# Shaping a nanobody against a bacterial toxin

The target is a toxin from Gammaproteobacteria, or possibly one domain of it, and the binder is a nanobody.

Target sequence: MVNKAYTYSKLAAQDLIDIYLYTAQTWGQKQADIYDTVLERAVILLADSSSLGRTCDDIKTGYRRFEHEHHIIFYRKREKDIFIIRILHKSMDIQQHILS

Starting nanobody: QVQLQESGGGLVQAGGSLRLSCAASGRSISNDYMGWYRQAPGKERELVATISGSGVTDYADSVRGRFTIARDNAKNTVYLQMNSLNPEDTAVYYCNAFVTNIELLTGDRYWGQGTQVTVSS

The site on the toxin combines a strand from A5 to Y8, adjoining loop residues such as N3 and K4, and helical surfaces carrying K10, A13, T37, E40, R41, I44 and D48. The nanobody's CDR1 and CDR2 loops face the helix around R41, while CDR3 runs along the strand.

Numbering is sequential along each chain and follows no antibody scheme. Each trial mutates the baseline, meaning the best nanobody so far. However plausible they look, all structures and binding effects here are computed, not measured.

## The strand edge and the helix face

Trial 1. Would L105V+G107L+D108I loosen the nanobody's hold?

Result: Yes, severely, the prediction says. In the baseline, binder L105 and G107 form backbone hydrogen bonds with target Y8, A5 and Y6. The variant cannot be placed reliably. A side chain at 107 may crowd this pairing, though any of the mutations could contribute.

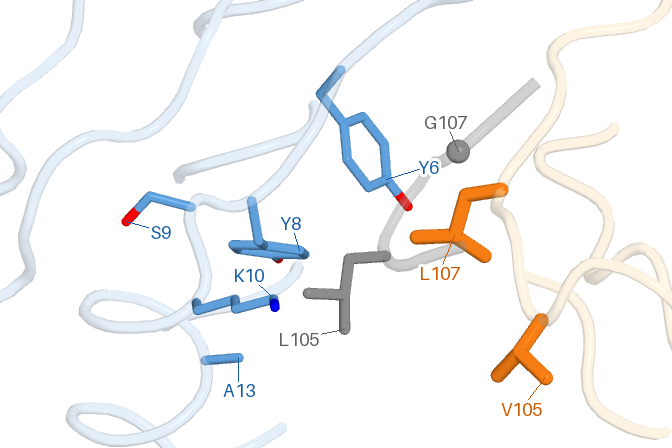
L105V+G107L overlaid on the earlier pose near target Y6, Y8 and K10, with old side chains gray, new ones orange and target residues blue. Here and below, any dashes link polar atoms that lie close in one sampled model; the discussion ignores those that don't recur across predictions.

Trial 2. How does binding fare with Y33F+T106S?

Result: Predicted binding improves, and this becomes the baseline. Without its hydroxyl, the ring at binder position 33 still rests against target E40, R41 and I44, and adds T37. Binder S106 settles against target K4 and T7, where threonine only grazed the strand. Either could outweigh the lost hydrogen bond between binder T100 and target Y6.

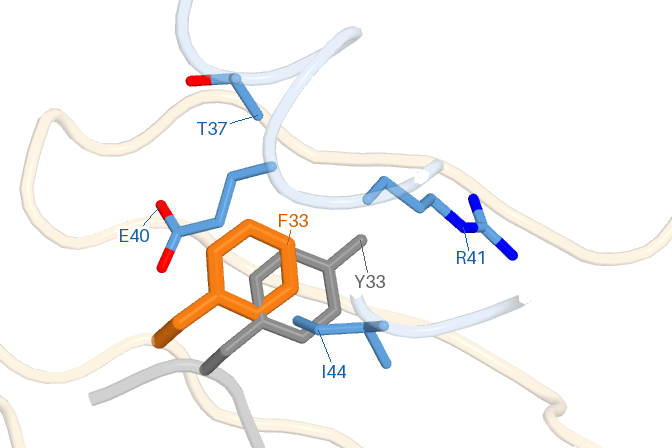
Y33F beside target T37, E40, R41 and I44.

Trial 3. Should D108L+R109Y raise or lower binding?

Result: Most likely lower it, sharply. Binder D108 makes little contact in the baseline, but R109 has a backbone hydrogen bond to target N3 and a salt bridge to D48. No dependable pose emerges, plausibly because tyrosine cannot replace that positive charge.

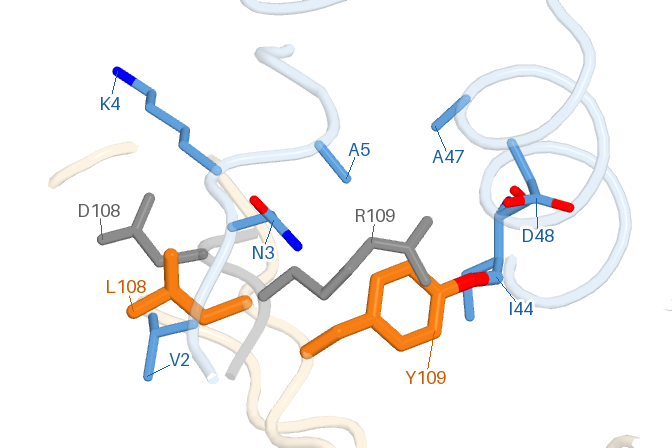
D108L+R109Y near target N3, K4 and D48.

Trial 4. Is T50R+F98S+L104F likely to weaken the grip?

Result: No, it probably tightens, and all three mutations carry forward. Binder T50 only brushed target R41, whereas R50 forms a salt bridge with D48. Binder S98 keeps target I44 but gives up A5 and Y6, and binder F104 has no lasting contact. The bridge is a tempting explanation, although binder T100 also gains hydrogen bonds to target Y6 and E40.

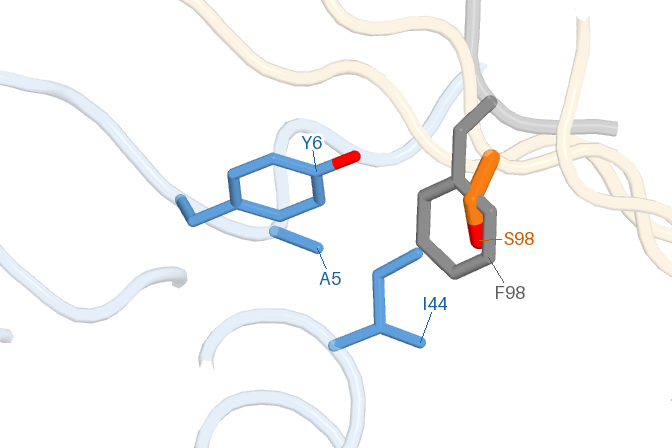
F98S beside target A5, Y6 and I44.

## CDR2 charges and the CDR3 backbone

Trial 5. What happens to binding with D58A+T100R+E103A?

Result: Predicted binding is badly impaired, leaving the pose uncertain. Alanine cannot keep binder D58's salt bridge to target R41, and arginine may be too large where binder T100 meets target Y6 and E40. Binder E103 had no stable contact to lose.

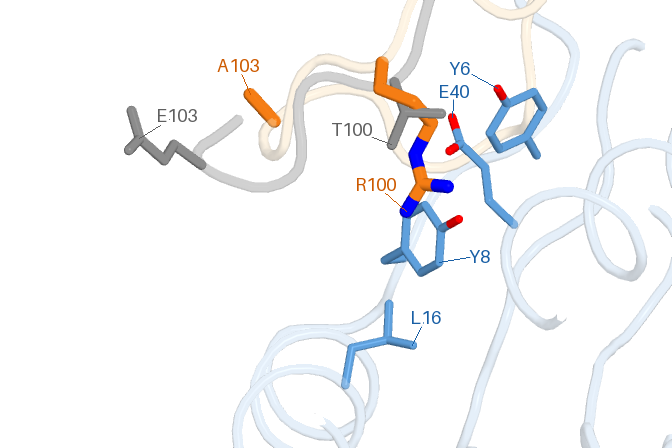
T100R+E103A overlaid on the earlier pose near target Y6, Y8 and E40.

Trial 6. Would G107P move binding up or down?

Result: Far down, in all likelihood, with no trustworthy pose. Binder G107 pairs with the backbone of target Y6. Proline lacks an amide hydrogen and restricts backbone shape, so it probably disrupts that pairing.

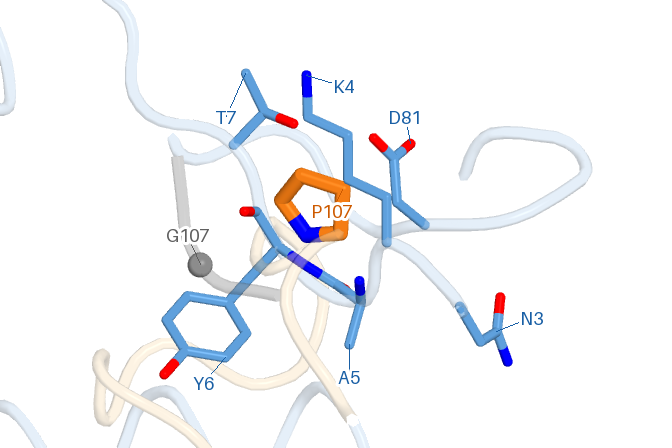
G107P overlaid on the earlier pose near target A5, Y6 and T7.

Trial 7. Would R50T+I102P compromise the hold?

Result: Yes, it probably would. Binder position 50 loses its bridge to target D48, and position 102 stops packing against target Y8, A13 and L16. A regained hydrogen bond from binder S52 to target T37 apparently cannot compensate. This fits a useful role for R50, but the proline could also be responsible.

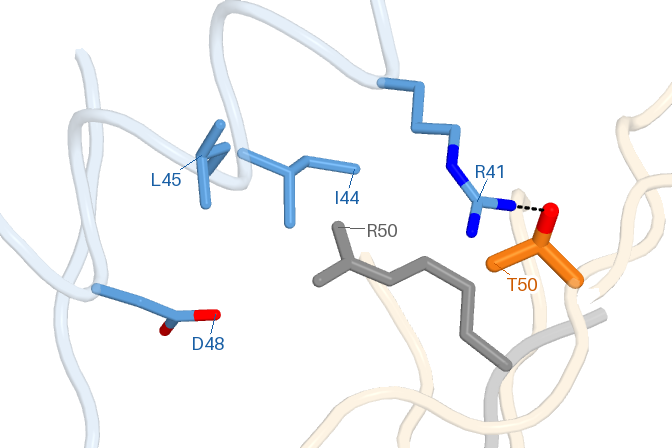
R50T near target R41, I44 and D48.

Trial 8. How does D108V+R109D+Y110F affect binding?

Result: Computed binding falls steeply, and the placement is unresolved. Of these binder residues, only R109 had substantial contacts, with target Y6 and D48. Aspartate there would likely repel the acid that arginine attracted.

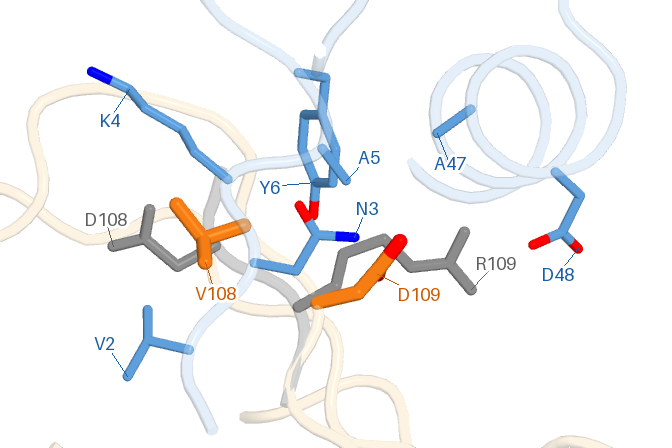
D108V+R109D overlaid on the earlier pose near target N3, Y6 and D48.

## Between strand and helix

Trial 9. Should S98F strengthen or weaken binding?

Result: Strengthen it, most likely, making this the baseline. The restored phenylalanine spans target A5, Y6 and I44, where serine reached only I44. Covering this greasy patch seems worth more than the hydrogen bonds binder T100 loses. It also suggests that trial 4 succeeded despite F98S.

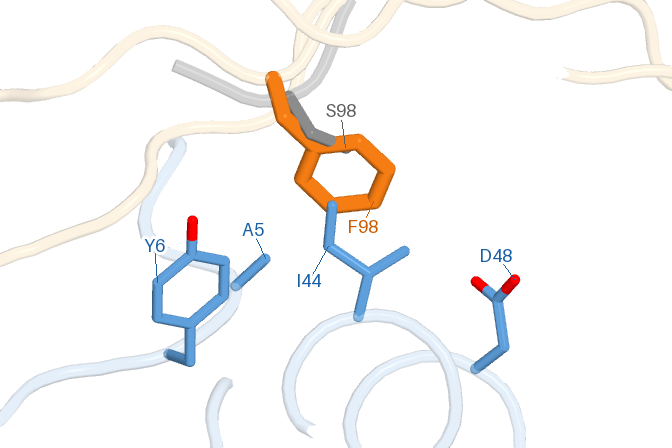
S98F beside target A5, Y6 and I44.

Trial 10. Is G107V+D108E+R109S likely to loosen the grip?

Result: Yes, a large loss is predicted. Binder V107 keeps the backbone bond to target Y6 but loses the one to A5, while binder E108 shifts from target N3 and K4 to V2. Binder S109 holds neither target N3 nor D48, and framework Y37 also loses its hydrogen bond to that aspartate. Both strand and helix anchors appear to suffer.

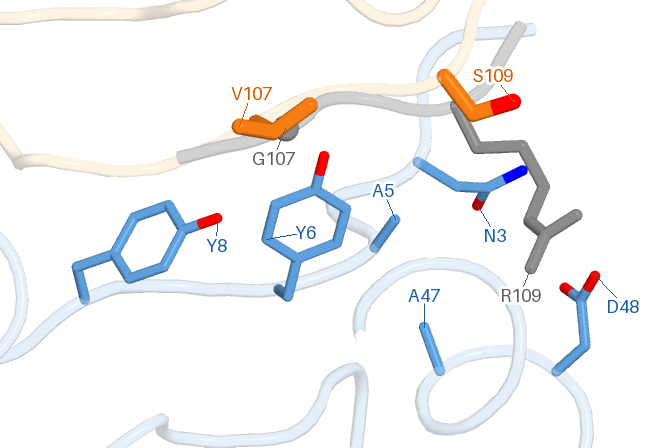
G107V+R109S near target N3, A5, Y6 and D48.

## Around the toxin's Y8

Trial 11. What is the binding outcome of R50E+D58E+L105D?

Result: Modelled binding is much poorer, without a reliable pose. R50E replaces a positive partner of target D48 with a like charge. L105D puts an acid where leucine lay against target Y8, K10 and A13. Repulsion and lost hydrophobic packing are both plausible causes, while D58E preserves its charge.

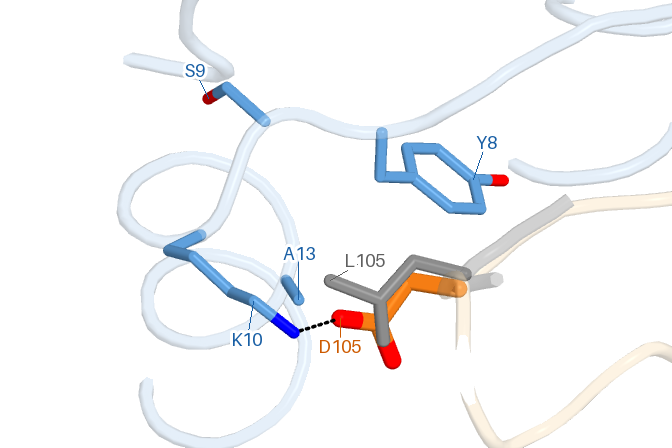
L105D near target Y8, K10 and A13.

Trial 12. Would S52T+L105V+Y110A raise or lower binding?

Result: It is expected to lower it greatly. Binder V105 retains its backbone bond and packing with target Y8 but no longer reaches K10 or A13. Binder T52 gains contact with target R41, and binder position 110 stays marginal. Valine's shorter reach is the clearest loss, though it is not tested alone.

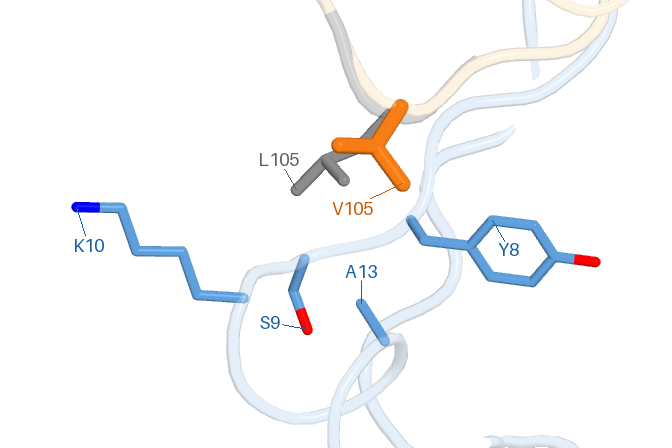
L105V near target Y8, K10 and A13.

Trial 13. Would F33L+L105Y+S106Q undermine the hold?

Result: Yes, probably by a wide margin. Leucine may cover the target helix less fully than binder F33, while larger residues at 105 and 106 may crowd target Y8 and T7. With no convincing pose, these remain guesses.

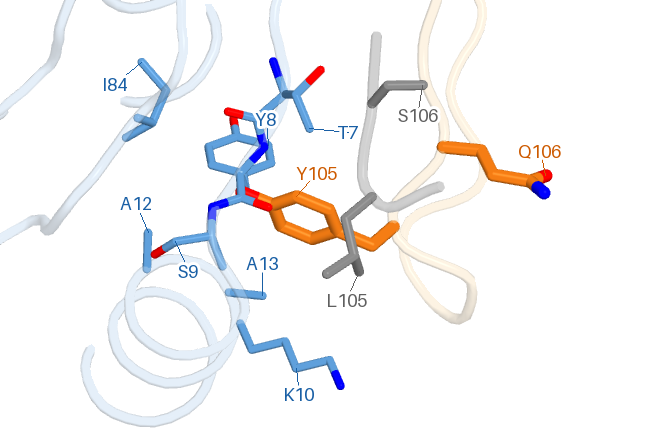
L105Y+S106Q overlaid on the earlier pose near target T7, Y8, K10 and A13.

Trial 14. How does binding respond to D58E+T100Y+F104E?

Result: Predicted binding improves, and the baseline takes all three mutations. Binder E104 forms a salt bridge with target K4, which phenylalanine only skimmed. Binder Y100 leans on target Y8, where threonine merely grazed E40. These gains may offset binder position 58 trading its bridge to target R41 for simple packing.

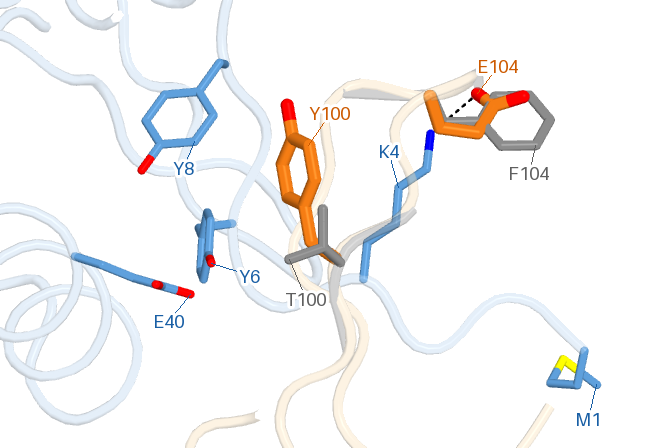
T100Y+F104E near target K4, Y8 and E40.

## The rim and the aromatic contacts

Trial 15. Should S54Q push binding up or down?

Result: Probably neither, so the baseline stays. Binder S54 scarcely reaches target T37, and the longer glutamine only brushes D33 and T37. Neither polar side chain seems to contribute much.

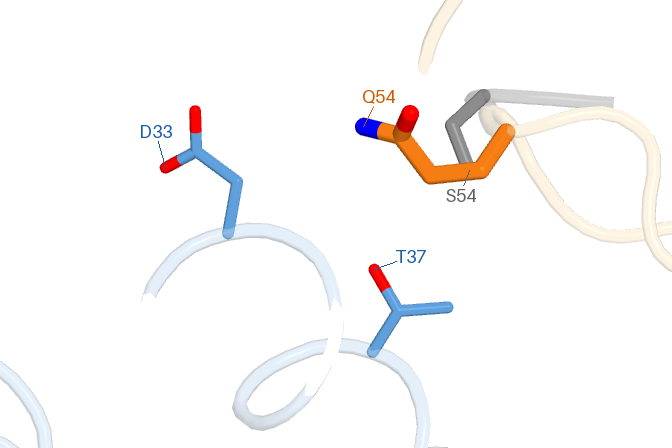
S54Q near target D33 and T37.

Trial 16. Would Y100F weaken the grip?

Result: Unlikely; the predicted hold is about the same, and the baseline keeps Y100. Both rings rest on target Y8, suggesting that the hydroxyl is dispensable.

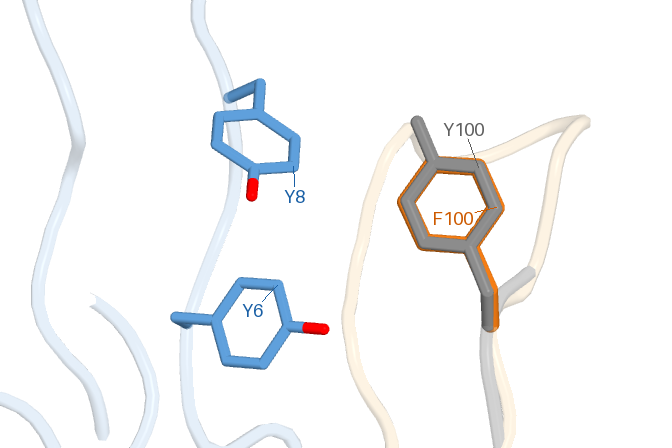
Y100F beside target Y6 and Y8.

Trial 17. What does F33H+Y100F+R109W do to binding?

Result: Predicted binding drops heavily, and no clear pose remains. Y100F was neutral alone, so suspicion falls on the others. Histidine is smaller and more polar than binder F33, and tryptophan cannot reproduce binder R109's salt bridge to target D48.

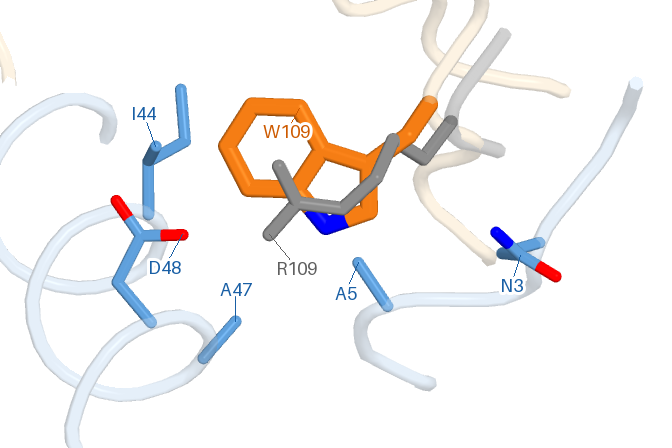
R109W near target N3, I44 and D48.

## What this toxin wants from a binder

The best design comes from trial 14. It differs from the start by Y33F+T50R+D58E+T100Y+L104E+T106S and is predicted to bind far better, with a confidently modelled interface.

Final nanobody: QVQLQESGGGLVQAGGSLRLSCAASGRSISNDFMGWYRQAPGKERELVARISGSGVTEYADSVRGRFTIARDNAKNTVYLQMNSLNPEDTAVYYCNAFVYNIEELSGDRYWGQGTQVTVSS

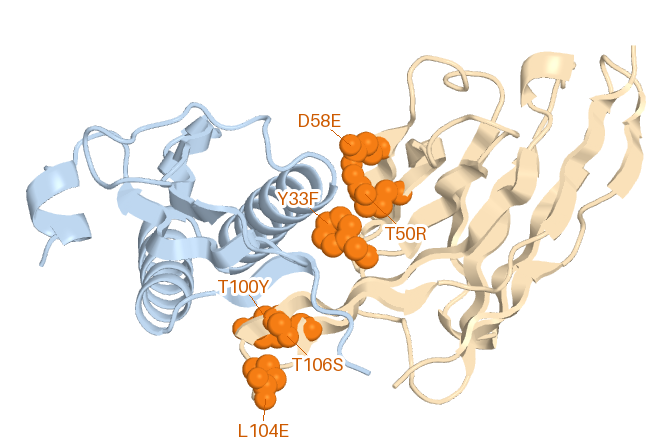
The final complex, with the target pale blue, the binder pale orange and side chains that differ from the start as orange spheres.

The predictions favor a CDR3 that pairs its backbone with the target's N3, A5, Y6 and Y8. Glycine suits binder position 107, and leucine at 105 adds reach to target K10 and A13.

They also favor aromatic packing: binder F33 on the helix, F98 between strand and helix, and tyrosine or phenylalanine at 100 against target Y8. Complementary charges complete the interface, with binder R50 and R109 meeting target D48, supported by framework Y37, and binder E104 meeting target K4.

Designs fare worse in prediction with proline or branched side chains at 107, serine at 98, replacements for L105, or the loss of either arginine facing target D48. The evidence is most direct for F98 and against P107. Most other preferences are inferred from mutations made together.